Side-chain edits in a minibinder against a bacterial methyl-accepting chemotaxis protein

The target was a bacterial methyl-accepting chemotaxis protein.

Target sequence: MEEQGITTSEVSRNVQEAAAGTQEVSSNIAGVTQASQEAGAASGQVTSAAGELSYQAEMLKAEVGKFLERVRAA

Starting binder: SSEDIKKLIGLTKKTIKAAEKLRAELKELEDKEKAAGDDEVAQDVKDIIKELDRAIETLENAIKALEKMLAEANS

A model of the two together, with the target as the first chain:
């Protein structure tokens, strides 16, 4: 019954795809920071920011999963 | 519930903020590598920024959908 417009499936899909995309970005950063040793301080800041993004993406993915379970159980 | 939707909007915004901080740091790295003549590394960084921009756009779309759900739940 989707008479109210946007479905929870659409929200869940968008968030899960974005979380996967941010994890891919974080994974690719390890190779780039290894190659960027001459840019040491910038490479360290990139690594730290990527870690923060990974953490926030995992928290968001987990909360969307909990939300989807509550919506499907209702 | 509207409280759950508000929580998700908040988490999505925090994720976008972290992604935009990473984007700024990646842009600084790209510029430094280009100035150092490491064009291959600079291009790899630029490609990562493009991946990040797609993820940010998807998160912004999720916020729009969540805000619409919130408005429907409150009305």
């Amino acid at each position: 019954m989707e008479e109210q417009g946007i479905t929870t499936s659409e929200v869940s899909r968008n968030v899960q795809e974005a979380a996967a995309g941010t994890q891919e970005v974080s994974s690719n950063i390890a190779g780039v920071t290894q190659a960027s040793q001459e840019a040491g301080a910038a490479s360290g800041q990139v690594t730290s920011a990527a870690g923060e993004l990974s953490y926030q993406a995992e928290m968001l993915k987990a909360e969307v999963g909990k939300f989807l379970e509550r919506v499907r159980a209702a | 519930s509207s409280e759950d939707i508000k929580k998700l909007i908040g988490l999505t915004k925090k994720t976008i903020k972290a992604a935009e901080k990473l984007r700024a740091e990646l842009k600084e790295l790209e510029d430094k590598e280009k100035a150092a003549g490491d064009d291959e590394v600079a291009q790899d960084v630029k490609d990562i920024i493009k991946e990040l921009d797609r993820a940010i756009e998807t998160l912004e779309n999720a916020i729009k959908a969540l805000e619409k759900m919130l408005a429907e739940a409150n009305s």

All structures and outcomes here came from computation, and none was measured in an experiment.

Relative to the starting binder, L8F seemed to disfavor complex formation in the model. L8, on the binder's first helix, had rested against target E63, V64 and F67. The phenylalanine variant could not be placed reliably, so a ring too bulky for this spot is only an inference. The starting binder remained the parent, the design on which the next edit was made.

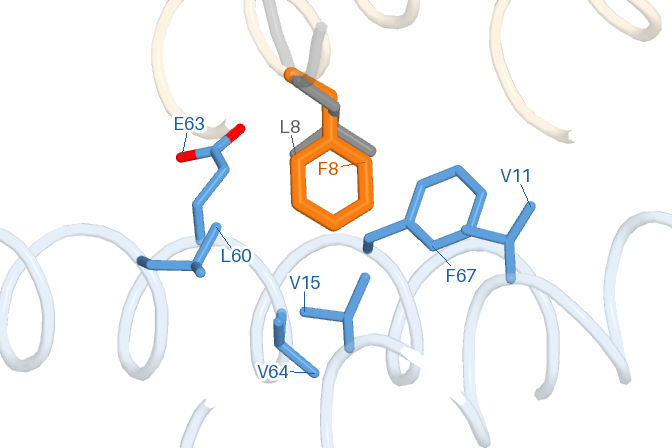
L8F near target E63, V64 and F67, with the old side chain gray, the new one orange and target residues blue. Only one of the repeated predictions is pictured each time, with dashes for its possible hydrogen bonds; the text counts only contacts that most of the models share.

The next variant tried A55V, and predicted binding rose sharply. Alanine on the second helix had only grazed target A18 and T22, whereas valine settled against target A18 and G21. Such small residues leave a hollow in a helix surface, which valine's extra methyl groups probably filled. This became the parent.

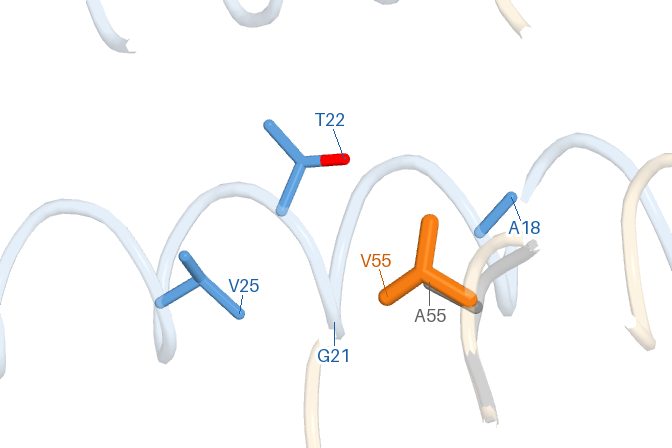
A55V beside target A18, G21, T22 and V25.

Modeling suggested that L26F greatly loosened binding compared with the parent. The first-helix leucine had lain against target I29 and V46, and no dependable complex emerged with phenylalanine. Both side chains are hydrophobic, so size or shape was the likely problem. L26 stayed.

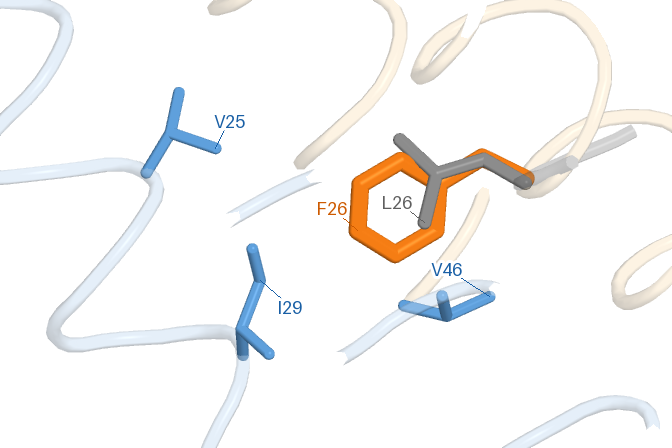
L26F with target V25, I29 and V46.

With V55W and A65T made together, the binder was expected to bind worse. On the second helix, tryptophan kept valine's contacts with target A18 and G21 and added E17 and T22, while binder residue 65 switched from target E10 to V11. On the first helix, K7 and L11 gained packing against target E63 and M59, but T12 lost target L60. The large ring may have shifted the fit, though neither edit was tested alone. Both were dropped.

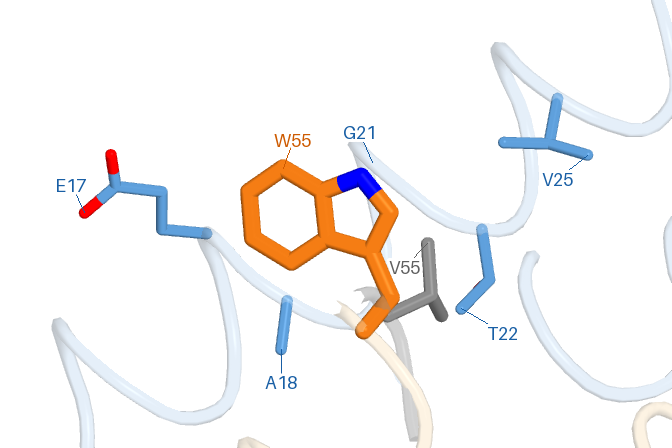
V55W against target E17, A18, G21 and T22.

Relative to the parent, E33R seemed to leave predicted complex formation about the same. Glutamate, late in the first helix, had hydrogen-bonded to target S36. Arginine merely brushed target S36 and A39, and binder A65 lost contact with target E10. The hydrogen bond to this loop apparently contributed little. E33 was retained.

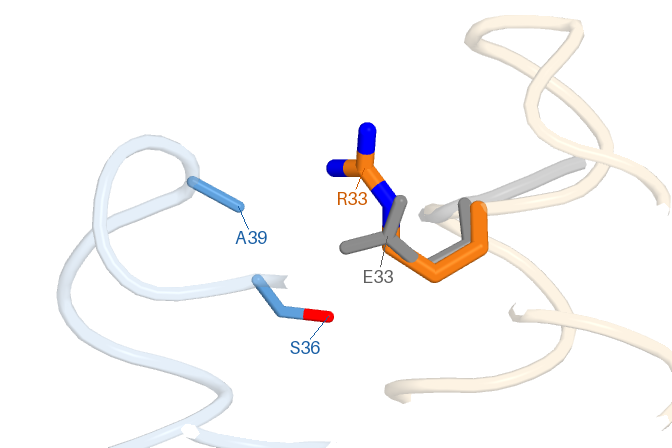
E33R next to target S36 and A39.

When L22M was tried, binding dropped, per the model. The first-helix leucine had sat among target I29, V46, A49, A50 and L53. Methionine reached target V25 but gave up V46, and binder A65 again lost target E10. A flexible, unbranched chain probably filled this hydrophobic patch less snugly, and the parent was kept.

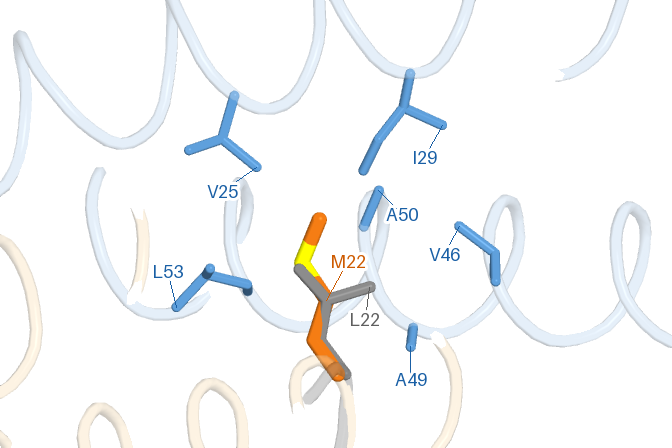
L22M among target V25, I29, V46, A49, A50 and L53.

The calculations suggested that A19F bound far more weakly than the parent. Alanine on the first helix had touched target L53, while the phenylalanine variant had no trustworthy placement. There may be room for little more than a methyl group where these helices meet. A19 stayed.

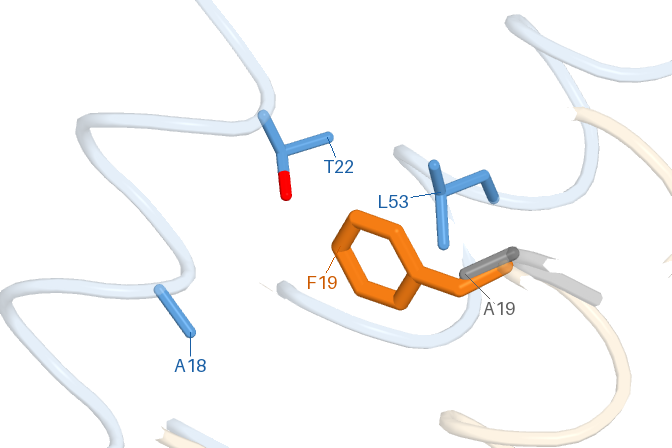
A19F near target A18, T22 and L53.

With T58S, the binder was predicted to bind better. Threonine on the second helix had contacted target N14, E17 and A18, and serine kept only A18. Binder L22 and A65 also lost target L53 and E10, respectively, so the contacts did not explain the gain. The variant became the parent.

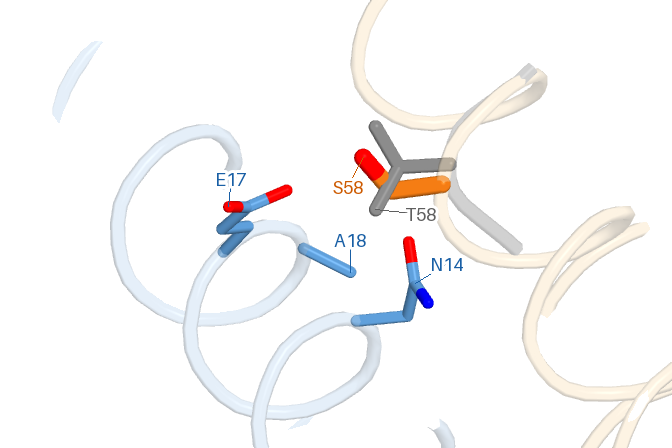
T58S beside target N14, E17 and A18.

Against that parent, D4E appeared to make little difference to modeled complex formation. At the start of the first helix, both acids leaned on target F67 and formed a salt bridge with target R70. Glutamate added some packing against that arginine, but the shared charge presumably mattered more than length. D4 was kept.

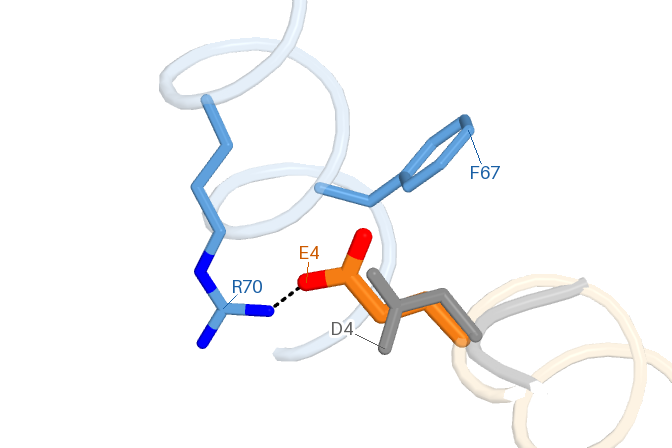
D4E with target F67 and R70.

T15Y was tried next, and computed binding rose. Threonine on the first helix had reached only target Q56. Tyrosine lay against target A18, L53, Q56, A57 and L60, and hydrogen-bonded to target T22 and the backbone of A18. A long ring with a polar tip could thus span both target helices. Binder L22 regained target L53, while binder K14 and A19 lost target Q56 and L53. Y15 was carried forward.

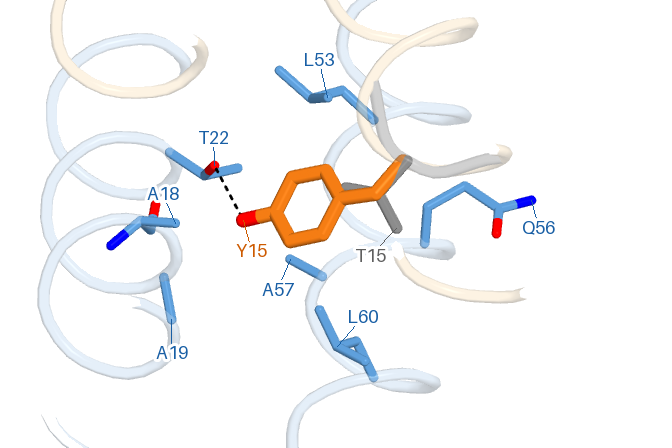
T15Y among target A18, T22, L53, Q56, A57 and L60.

The modeled complex suggested that L59M loosened binding. Leucine on the second helix had touched target A18, and methionine added target V15 and L60. Binder A19 recovered target L53, but binder S58 and K68 lost target A18 and T7. The longer reach may have come at the expense of how the rest of the helix sat. L59 stayed.

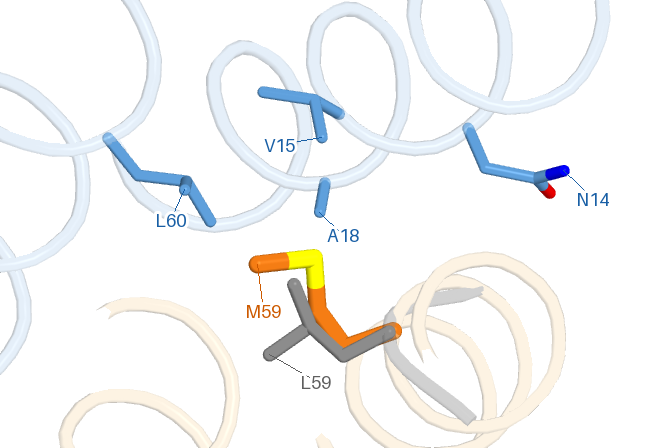
L59M near target V15, A18 and L60.

With both K7A and Y15L in the first helix, the binder was expected to bind far worse. Alanine removed the salt bridge to target E63. Leucine still met target L53, Q56, A57 and L60, but lacked tyrosine's packing on target A18 and its hydrogen bonds. Elsewhere, binder V45 gained target V32 and binder K68 lost target T7. The missing polar interactions plausibly caused the drop, though the blame could not be divided between the edits. Neither was kept.

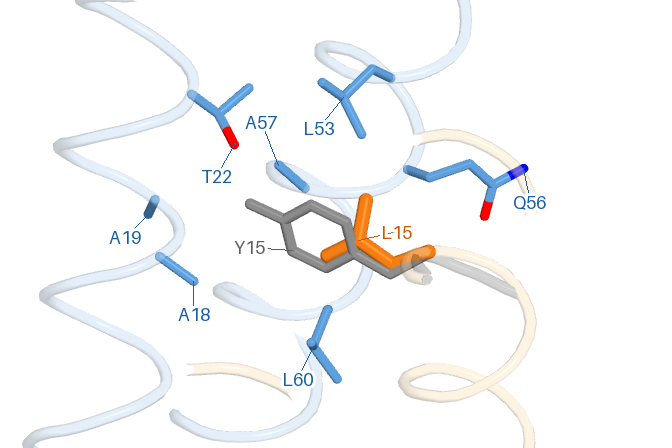
Y15L among target A18, T22, L53, Q56, A57 and L60.

Relative to the parent, L22Y seemed to strongly disfavor the predicted complex. Tyrosine traded leucine's contact with target I29 for V25, and binder I48 lost target V32. A rigid ring and a hydroxyl probably suited this nonpolar patch poorly. Together with the methionine result, this pointed to a preference for leucine's shape, and L22 remained.

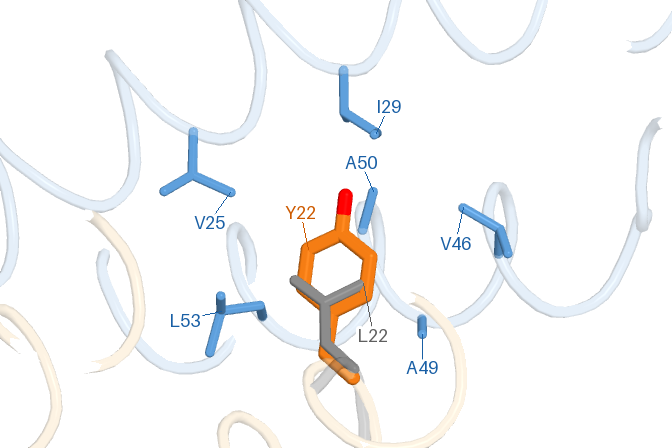
L22Y with target V25, I29, V46, A49, A50 and L53.

E25K and E28D were tried together, and binding rose in the model. On the first helix, E25 had touched target V46, and lysine added target Q45. Binder residue 28 stayed marginal, skimming target Q45 before and A42 afterward. Lysine's long hydrocarbon stem or its positive charge may have helped, but this pair alone could not assign credit. Both edits entered the parent.

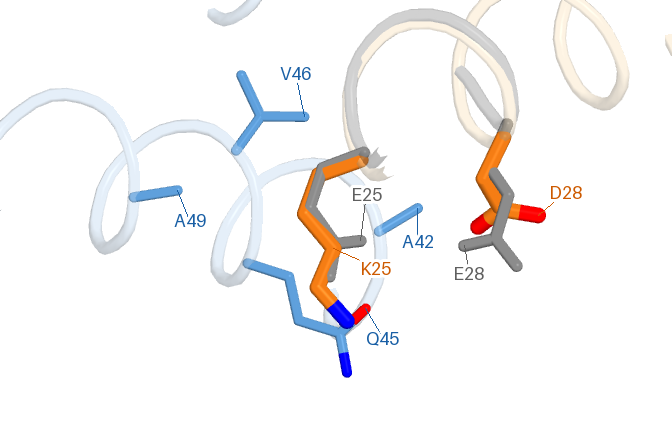
E25K and E28D beside target A42, Q45, V46 and A49.

The modeled complex suggested that K25E weakened binding. Glutamate still touched target Q45 and V46, but binder K21 lost its salt bridge to target E52 and binder K7 lost packing against target E63. Because D28 stayed in place, this reversal showed that lysine itself contributed, perhaps because an acidic target favors positive charge here. K25 was retained.

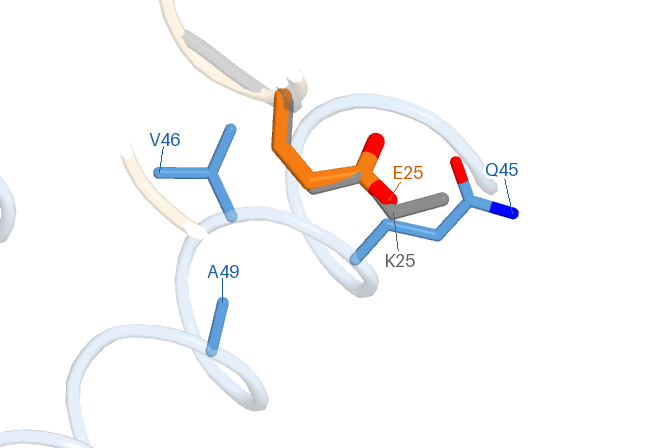
K25E near target Q45, V46 and A49.

With E51Q, the binder was predicted to bind about equally well. In the parent, this second-helix glutamate only grazed target E24 and V25. Glutamine formed a hydrogen bond to target N28, but such bonds often gain little where water competes for them. The parent was unchanged.

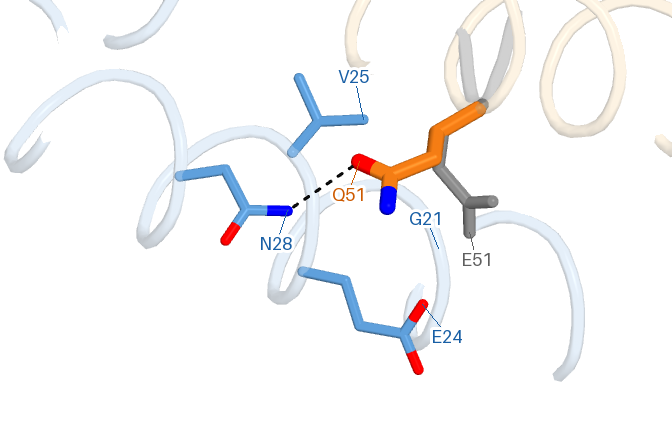
E51Q with target E24, V25 and N28.

Compared with the parent, E51L seemed to disfavor complex formation in the calculations. Leucine made firmer contact with target E24 than glutamate had, but a greasy side chain offers a carboxylate no polar partner, which may explain the loss. The edit was dropped.

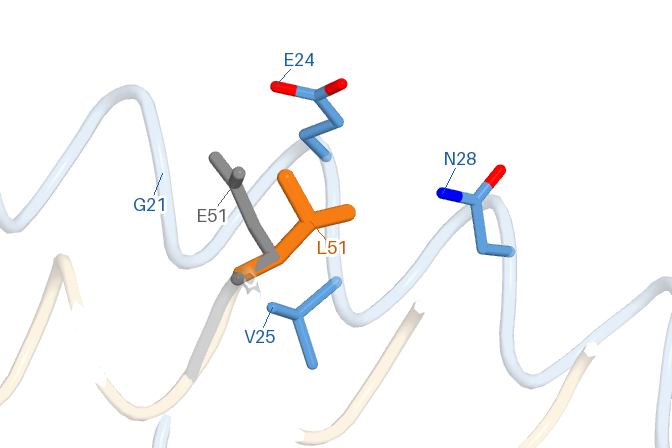
E51L beside target E24, V25 and N28.

When E51R was tried, predicted binding held roughly steady. Arginine turned glutamate's glancing contact with target E24 into a salt bridge. The cost of shedding water and ordering a long side chain may have offset that attraction. E51 stayed.

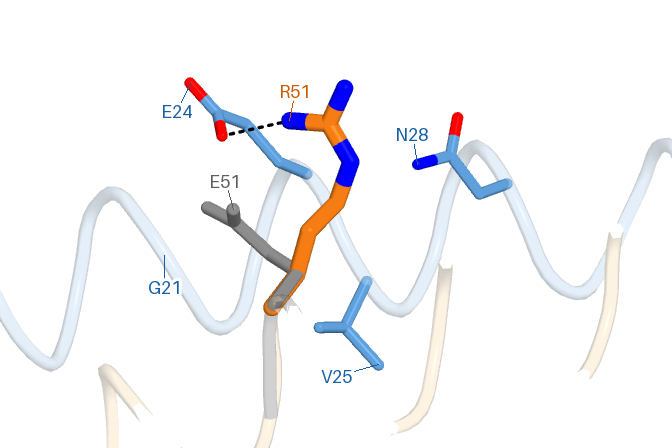
E51R next to target E24, V25 and N28.

The best design overall carried T15Y, E25K, E28D, A55V and T58S. It was predicted to bind far better than the starting binder, with a confidently modeled interface.

Final binder: SSEDIKKLIGLTKKYIKAAEKLRAKLKDLEDKEKAAGDDEVAQDVKDIIKELDRVIESLENAIKALEKMLAEANS

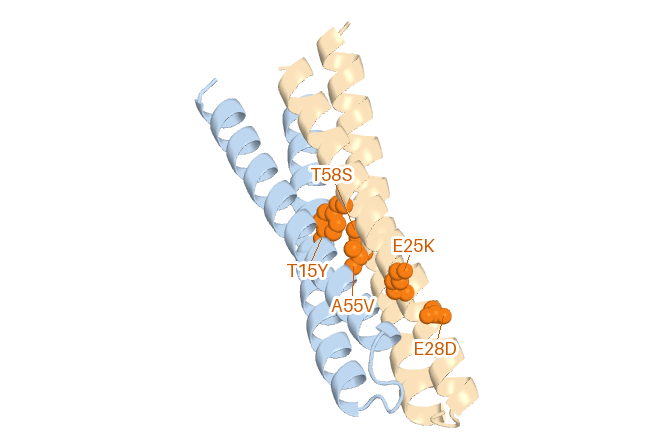
The whole final complex, with the target pale blue, the binder pale orange and side chains that differ from the start as orange spheres.

The predictions favored a closely fitted hydrophobic face along the target's helices. On the binder, that meant leucine at 8 against target V64 and F67, leucines at 22 and 26 against target I29 and V46, and leucine at 59 against target A18. Added size paid off with binder V55, over target A18 and G21, and binder Y15, which combined broad packing with hydrogen bonds. Small side chains were preferred at binder positions 19 (alanine) and 58 (serine).

Around that core, the predictions favored lysine at binder position 25, and the best design kept salt bridges from its D4, K7 and K21 to target R70, E63 and E52. Binder position 33 accepted either charge, and 51 accepted each polar residue tried. The binder edits to avoid, according to the models, were aromatic rings at 8, 19, 22 and 26, methionine at 22 and 59, leucine at 51, and the pairs V55W with A65T and K7A with Y15L.